User: The site I'm aiming at is awkward: a greasy surface of phenylalanine, valine, leucine and proline side chains, with lysines, aspartates and glutamates scattered around it. A binder has to cover the grease without stranding those charges. The target is a secreted and surface protein containing fasciclin-like repeats, from Bacillaceae, and this stretch may be one domain of it. The binder is a nanobody. Residues are numbered straight along each chain, not by an antibody scheme.

Target sequence: MVETLKGEGPFTVFAPTDEAFNKLLKDLGITADELLARQDLKDILLYHVLPGKVMSGDLKEGMQAQTLAKKNVTISLDPVQVNEANVVTPDVEASNGVIHVIDKVLLPK
Starting nanobody: EVQLVESGGGLVQTGDSLRLSCAASGSDSFIFMMAWFRQAPGKQRELVARVILFLFPHYADFAKVRFTISRDTAKQTVYLQMSSLRPEDTAVYYCAVEDEDGEYWGQGTQVTVSS

What holds the starting design in place?

Advisor: Mostly its first two CDR loops. In CDR1, the binder's Phe30 rests against the target's Phe11 and Val49, and Phe32 lies over Lys42 and Leu45. In CDR2, Ile52, Phe54, Leu55 and Phe56 cover a stretch that includes Pro16, Asp18, Phe21, Leu36, Leu45 and His48. Backbone hydrogen bonds from Asp28, Ala74 and Glu100 reach Glu8, Ser95 and Lys42. All of this comes from modelled structures, as does every verdict on binding below; no experiment has checked any of it.

User: Start with CDR2. Might the L55F variant be expected to bind the target more poorly?

Advisor: No; predicted binding is similar, so the starting design remains the incumbent. Leu55 sits against the target's Phe21, and Phe55 keeps that contact while adding Leu45. But the pose shifts, and neighbouring Phe54 gives up Leu45. One greasy contact seems simply to replace another.

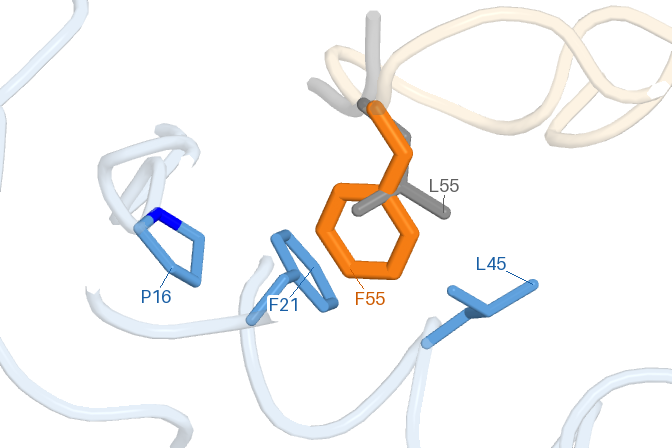
L55F beside the target's Pro16, Phe21 and Leu45 (blue), with the old leucine in gray and the new phenylalanine in orange. Dashes in these pictures mark polar contacts in a single prediction; the discussion ignores those that don't recur across predictions.

User: Now CDR1. Before I put F32D on the order sheet, tell me: is it predicted to hurt binding?

Advisor: Yes, predicted binding suffers, and the incumbent stays. Phe32 lies over the target's Lys42 and Leu45. With Asp32 the model doesn't settle on a reliable placement, so there are no new contacts to read, and they can't tell us why an acid near a lysine fails to pay here.

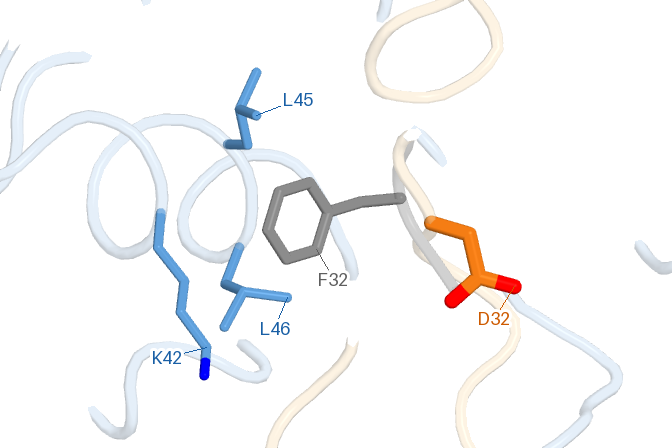
F32D, with the variant laid onto the earlier design's pose, near the target's Lys42, Leu45 and Leu46.

User: Rate F30Y, also in CDR1: predicted to help, hurt, or be neutral?

Advisor: Predicted to hurt, and it isn't carried forward. Phe30 sits against the target's Phe11 and Val49. Tyr30 keeps the ring and adds a hydroxyl, but the modelled interface is no longer dependable. Perhaps the extra polar group is unwelcome among such greasy neighbours, though that is only an inference.

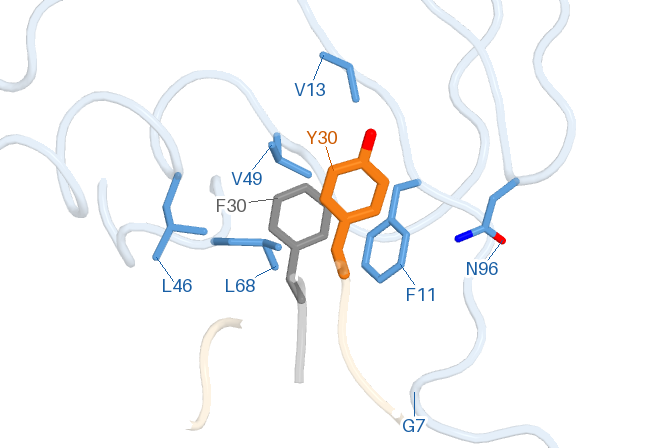
F30Y near the target's Phe11, Val13 and Val49.

User: Back to CDR2, at a proline. Might P57K be expected to bind more poorly?

Advisor: No; it is predicted to bind far better, and it becomes the incumbent. Pro57 has no steady contact with the target. Lys57 forms a hydrogen bond to Asp18 through its backbone, not its side-chain amine. The pose also shifts: Leu53 reaches His48, Phe54 trades Pro16, Leu45 and His48 for Ile99, and Leu55 meets Ala15. A positive charge close to an aspartate probably suits this edge of the site.

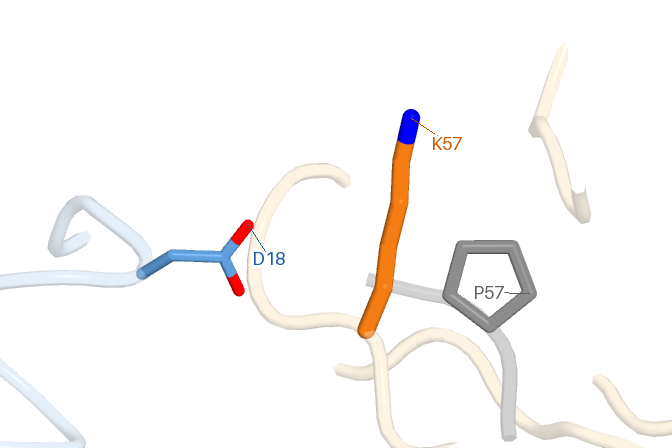
P57K beside the target's Asp18.

User: Next a double mutation in CDR2, R50Y/L53P. Before it goes on the order sheet, does the model expect it to hurt binding?

Advisor: Yes, severely: predicted binding is far worse, and the incumbent holds. Arg50 lies along the target's Leu36, and Leu53 covers Leu45 and His48. With Tyr50 and Pro53 the model offers no trustworthy placement. Proline is rigid and could disturb the loop, but the two mutations arrive together, so neither can be blamed alone.

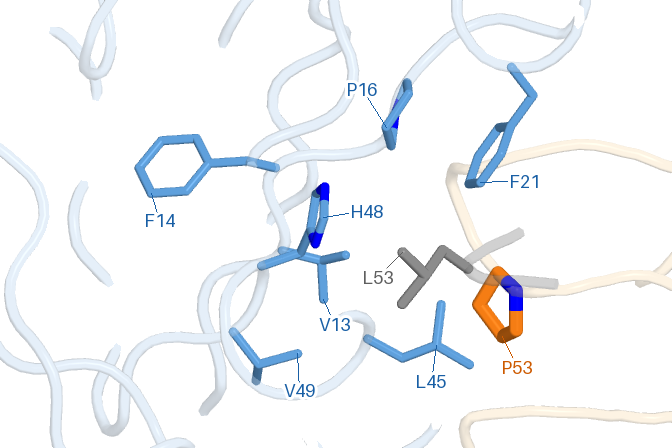
L53P from the R50Y/L53P variant, laid onto the earlier design's pose, near the target's Phe21, Leu45 and His48.

User: Rate F54Y, in the same loop: predicted to help, hurt, or be neutral?

Advisor: Predicted to help, and it becomes the incumbent. Phe54 sits against the target's Val13 and Ile99, and Tyr54 touches the same two residues. The listed contacts therefore don't explain the gain. A ring that is greasy but carries one polar group may suit a spot that is only partly buried, which is a guess.

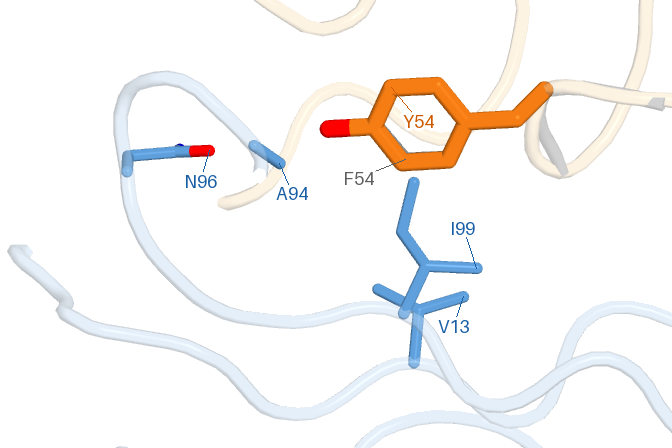
F54Y near the target's Val13, Ala94, Asn96 and Ile99.

User: The loop has moved since L55F first came up. Might L55F on this incumbent be expected to bind more poorly?

Advisor: No; predicted binding is again similar, and the incumbent keeps Leu55. Leucine and phenylalanine both rest on the target's Ala15 and Val101. Elsewhere, Thr73 in the binder's framework loses Ala94, and the binder's Asp28 comes close to Glu8, a like charge. Both side chains are large and greasy, which probably explains why the model hardly separates them.

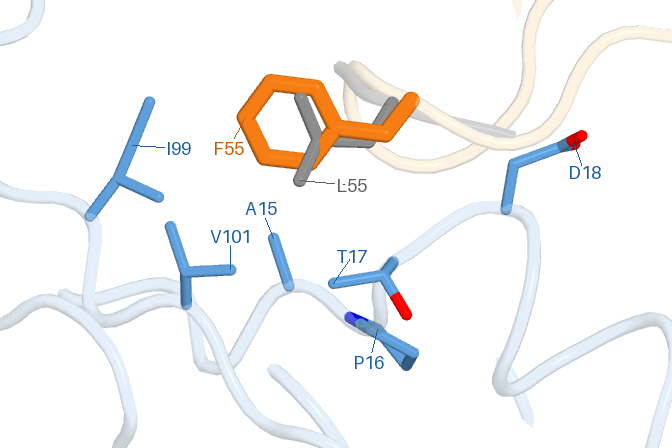
L55F on the newer incumbent, near the target's Ala15, Pro16 and Val101.

User: One position along in CDR2 is Phe56. Before F56M goes on the order sheet, is it predicted to hurt binding?

Advisor: No, it is predicted to help, and it becomes the incumbent. Phe56 lies against the target's Asp18 and Phe21. Met56 keeps Phe21 but exchanges Asp18 for Pro16. Leu53 and Leu55 also reach Pro16, and Leu55 adds Thr17, while Thr73 lets go of Ala94. A slim, flexible greasy chain may simply fit better here than a bulky ring.

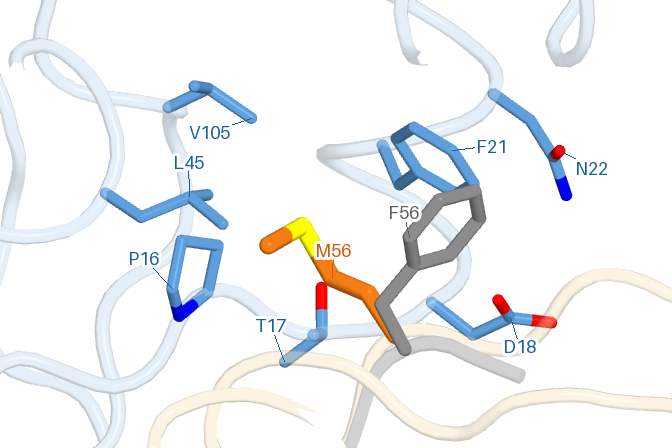
F56M near the target's Pro16, Asp18 and Phe21.

User: Rate the pair F30W/L53E, one mutation in CDR1 and one in CDR2: predicted to help, hurt, or be neutral?

Advisor: Predicted to hurt, so the incumbent stays. Trp30 keeps Phe30's contacts with the target's Phe11, Val13 and Val49 and adds Leu45 and Leu46. Glu53 keeps Leu45 but loses Leu53's contacts with Pro16 and His48. Putting an acid where a greasy side chain sat is a plausible cost, but the pair can't be separated.

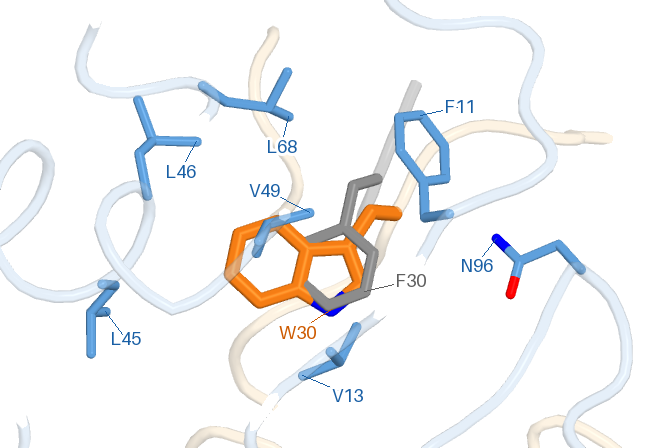
F30W from the F30W/L53E variant, near the target's Phe11, Val13, Leu45 and Val49.

User: Let's revisit position 32 in CDR1. Might F32D on this incumbent be expected to bind more poorly?

Advisor: No; this time predicted binding is similar, though the incumbent keeps Phe32. Phe32 covers the target's Lys42, Leu45 and Leu46. Asp32 gives up Leu46 but forms a salt bridge with Lys42, and Glu98 in CDR3 forms another. Glu100 loses its backbone hydrogen bond to Lys42. Charge pairing apparently makes up for the lost greasy contact.

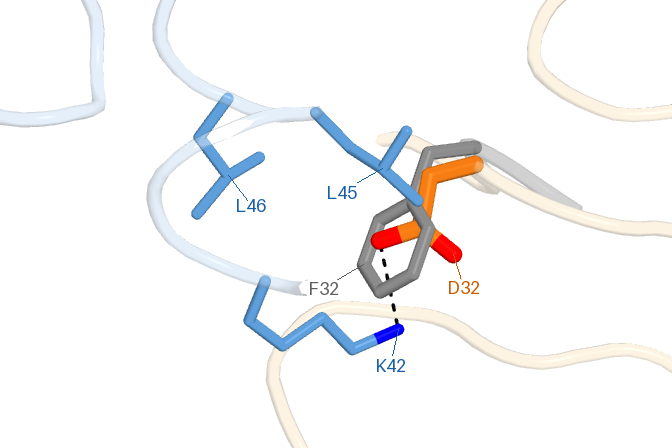
F32D on the newer incumbent, near the target's Lys42, Leu45 and Leu46.

User: Another pair across the two loops, F30K/I52M. Before it goes on the order sheet, does the model say it hurts binding?

Advisor: Yes, predicted binding is far worse, and the incumbent stays. Phe30 covers the target's Phe11, Val13 and Val49, while Ile52 sits against Leu36 and Leu45. With Lys30 and Met52 the modelled interface can't be relied on. A charged lysine is a poor match for those greasy neighbours of position 30, but the share of each mutation is unknown.

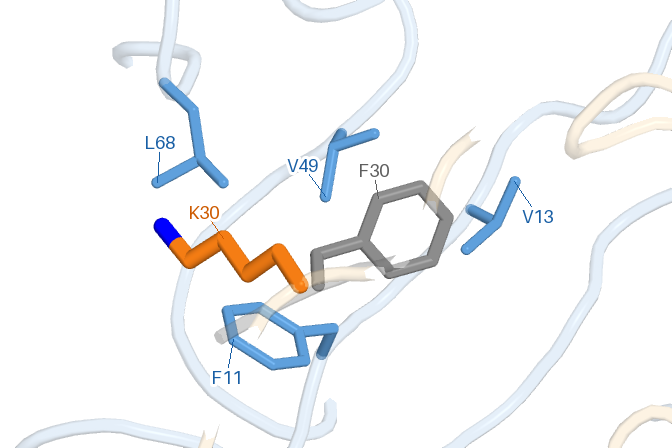
F30K from the F30K/I52M variant, laid onto the earlier design's pose, near the target's Phe11, Val13 and Val49.

User: Rate I52L/L55F, both in CDR2: predicted to help, hurt, or be neutral?

Advisor: Predicted to help, and the pair becomes the incumbent. Leu52 keeps Ile52's contacts with the target's Leu36 and Leu45 and adds Phe21. Phe55 keeps Leu55's contacts with Ala15, Pro16, Thr17 and Val101 and adds Ile99. Tyr54 also reaches Ala15 and Lys57 lies along Asp18, though Leu53 leaves Pro16. Fuller greasy coverage probably helps, but the credit belongs to the pair: L55F alone was neutral on earlier incumbents, and I52L alone is unexamined.

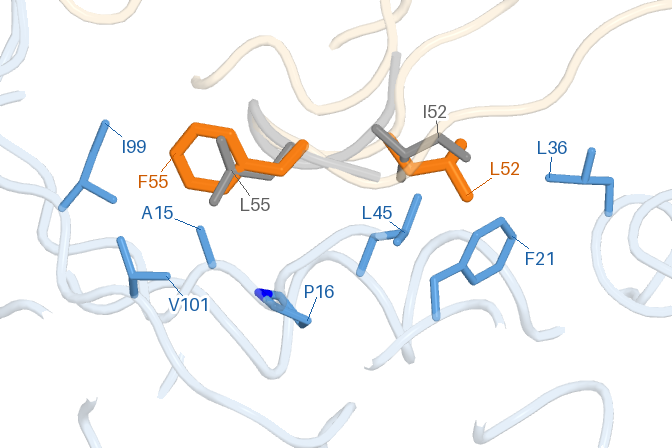
I52L/L55F near the target's Ala15, Phe21, Leu36, Leu45 and Ile99.

User: Now Tyr54, between those two positions. Might Y54Q be expected to bind more poorly?

Advisor: Yes, far poorer binding is predicted, and the incumbent keeps Tyr54. Tyr54 sits firmly against the target's Val13, Ala15 and Ile99. Gln54 makes only glancing contact with Val13, Ala94, Asn96 and Ile99. Leu52 also loses Phe21, and Phe55 loses Thr17 and Ile99. New contacts from Phe30 to Leu68 and from Ala74's backbone to Ser95 don't compensate. Glutamine is polar and has no ring, which likely costs it this greasy spot.

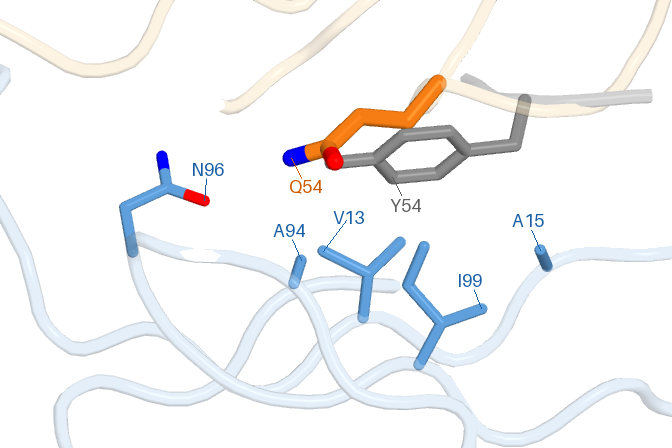
Y54Q near the target's Val13, Ala15, Ala94 and Ile99.

User: Phe55 next. Before F55S goes on the order sheet, is it predicted to hurt binding?

Advisor: Yes, predicted binding is far worse, and the mutation is dropped. Phe55 covers the target's Ala15, Pro16, Thr17, Ile99 and Val101. Ser55 replaces all that with a side-chain hydrogen bond to the backbone of Pro16. Leu52 loses Phe21, Tyr54 loses Ala15 and Lys57 no longer lies along Asp18. Serine is probably too small and polar to fill the space.

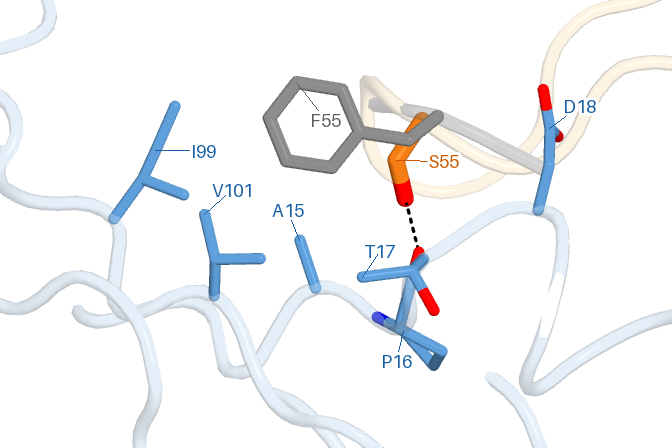
F55S near the target's Ala15, Pro16, Ile99 and Val101.

User: Histidine at least keeps a ring. Rate F55H: predicted to help, hurt, or be neutral?

Advisor: Predicted to hurt, by a large margin, so Phe55 stays in the incumbent. His55 keeps only the target's Ala15 from Phe55's set. Tyr54 loses Ala15, Lys57 loses its contact along Asp18 and Thr73 loses Ile99, while Leu53 gains Val13. A ring alone seems not to be enough; histidine's is smaller and more polar than phenylalanine's.

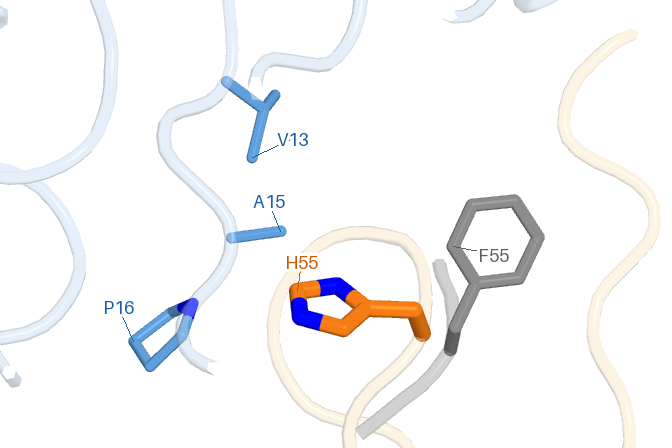
F55H near the target's Val13, Ala15 and Pro16, with the old binder laid onto the new pose.

User: Over to CDR3, which we haven't changed yet. Might E100D be expected to bind more poorly?

Advisor: No; predicted binding is similar, and the incumbent keeps Glu100. Glu100 has a backbone hydrogen bond to the target's Lys42 and leans on Leu46. Asp100 keeps the hydrogen bond, loses Leu46 and adds a salt bridge with Lys42. The negative charge is the same on a shorter side chain, so a near tie is unsurprising.

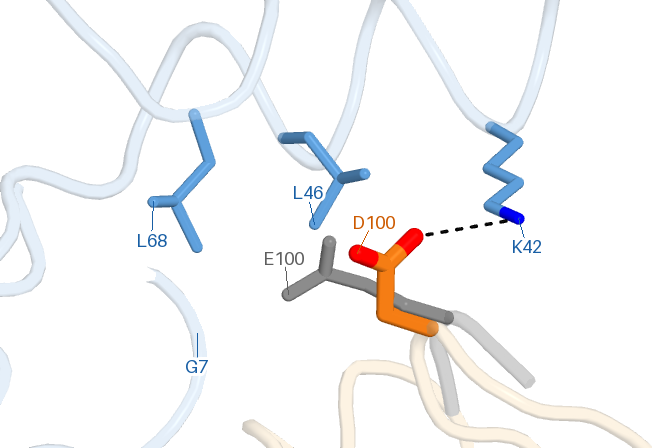
E100D near the target's Lys42 and Leu46.

User: Now S29K/L53N, with Ser29 in CDR1 and Leu53 in CDR2. Before I put the pair on the order sheet, does the model expect it to hurt?

Advisor: Yes, predicted binding is far worse, and the incumbent is unchanged. Lys29 only grazes the target's Gly7 and Phe11, just as Ser29 does. Asn53 keeps Leu45 and gains a side-chain hydrogen bond to its backbone, but loses His48. Leu52 also loses Phe21 and Leu36, and Tyr54 loses Ala15. Polar asparagine may serve this greasy stretch badly, though the pair leaves that unproven.

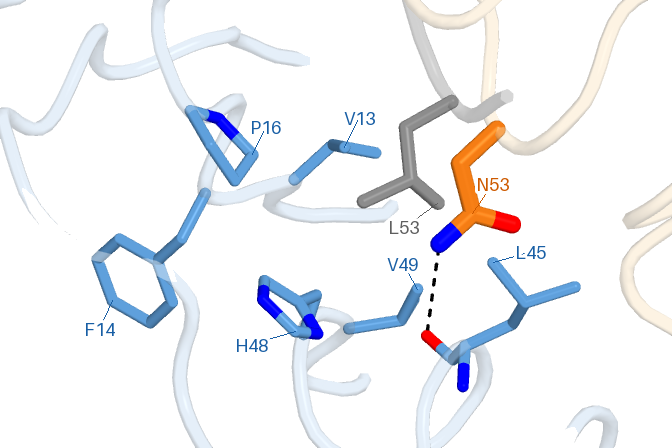
L53N from the S29K/L53N variant, near the target's Pro16, Leu45 and His48.

User: Asp32 has come up twice, so try the longer acid. Rate F32E: predicted to help, hurt, or be neutral?

Advisor: Predicted neutral, and the incumbent keeps Phe32. Glu32 retains Phe32's contacts with the target's Lys42, Leu45 and Leu46 and adds a salt bridge with Lys42. Asp99 in CDR3 also gains a backbone hydrogen bond to Lys42. The added contacts bring no predicted gain, and they don't say why; perhaps the charge pairing only offsets the loss of a greasy ring.

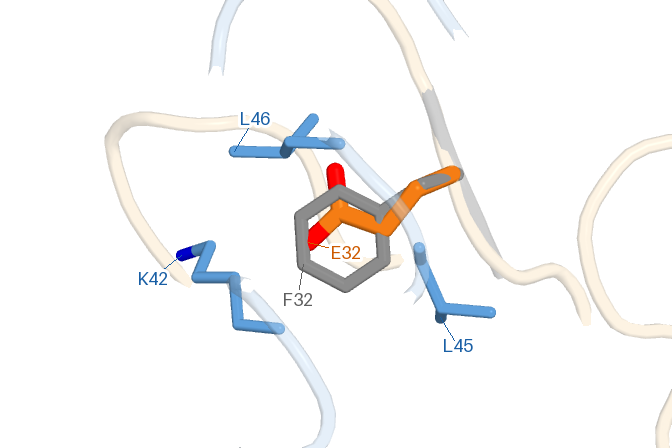
F32E near the target's Lys42, Leu45 and Leu46.

User: And a greasy alternative at position 55 in CDR2: might F55I be expected to bind more poorly?

Advisor: Yes, poorer binding is predicted, and the incumbent stays. Ile55 keeps the target's Ala15, Pro16 and Val101 but loses Thr17 and Ile99. Leu52 loses Phe21 and Leu36, and Tyr54 loses Ala15. Lys57 gains a salt bridge with Asp18 and Leu53 gains Val13, yet the prediction still falls. Isoleucine is greasy but smaller than phenylalanine, so it probably covers too little.

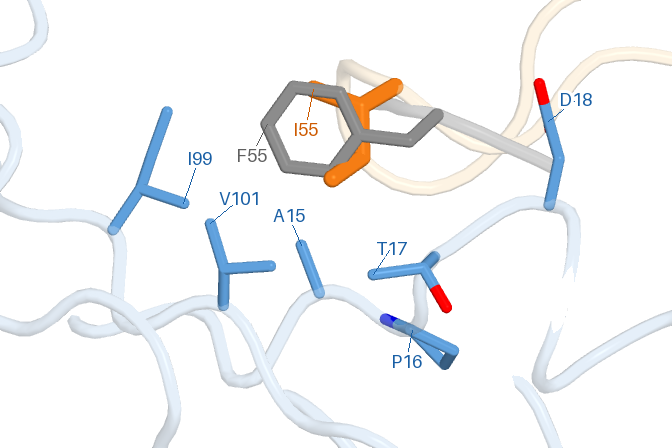
F55I near the target's Ala15, Pro16, Thr17, Ile99 and Val101.

User: So which design comes out on top, and what does it carry?

Advisor: The incumbent from the I52L/L55F round. It combines P57K, F54Y, F56M, I52L and L55F, and is predicted to bind far better than the starting design.

Best design: EVQLVESGGGLVQTGDSLRLSCAASGSDSFIFMMAWFRQAPGKQRELVARVLLYFMKHYADFAKVRFTISRDTAKQTVYLQMSSLRPEDTAVYYCAVEDEDGEYWGQGTQVTVSS

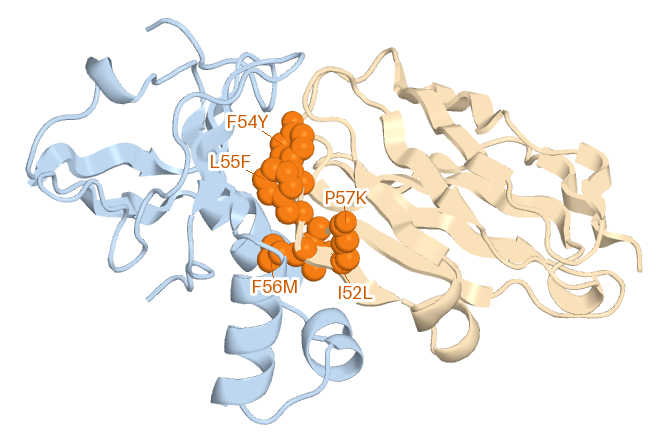
The whole final complex, with the target in pale blue, the binder in pale orange and the side chains that differ from the start as orange spheres.

User: What does this target want from a binder, then?

Advisor: The predictions favor a greasy CDR2 with a positive charge at its edge. Position 55 needs a large hydrophobic side chain. Phenylalanine and leucine rank alike on earlier incumbents, while serine, histidine and isoleucine all fall short of phenylalanine on the later one. Position 54 wants an aromatic ring against Val13 and Ile99, with tyrosine ahead of phenylalanine and glutamine far behind. Position 56 prefers methionine to phenylalanine, beside Pro16 and Phe21. Position 57 favors lysine over proline, next to Asp18.

Other lessons are less certain. Leucine at 52 suits Phe21, Leu36 and Leu45, but its gain came together with L55F. Leucine at 53 looks worth keeping against Leu45 and His48; proline, glutamate and asparagine all appeared in losing pairs. In CDR1, phenylalanine at 30 fits Phe11, Val13 and Val49. Tyrosine alone ranked worse there, and tryptophan and lysine did so only alongside other mutations.

Around Lys42 there is more freedom. Position 32 accepts phenylalanine, aspartate or glutamate on the later incumbents, though aspartate ranked worse in the starting design. Position 100 accepts either acid, and both keep the backbone hydrogen bond to Lys42.

What to avoid, above all, is putting small or polar side chains at 54 and 55. There, a new hydrogen bond or salt bridge elsewhere did not make up, in the predictions, for lost greasy contact.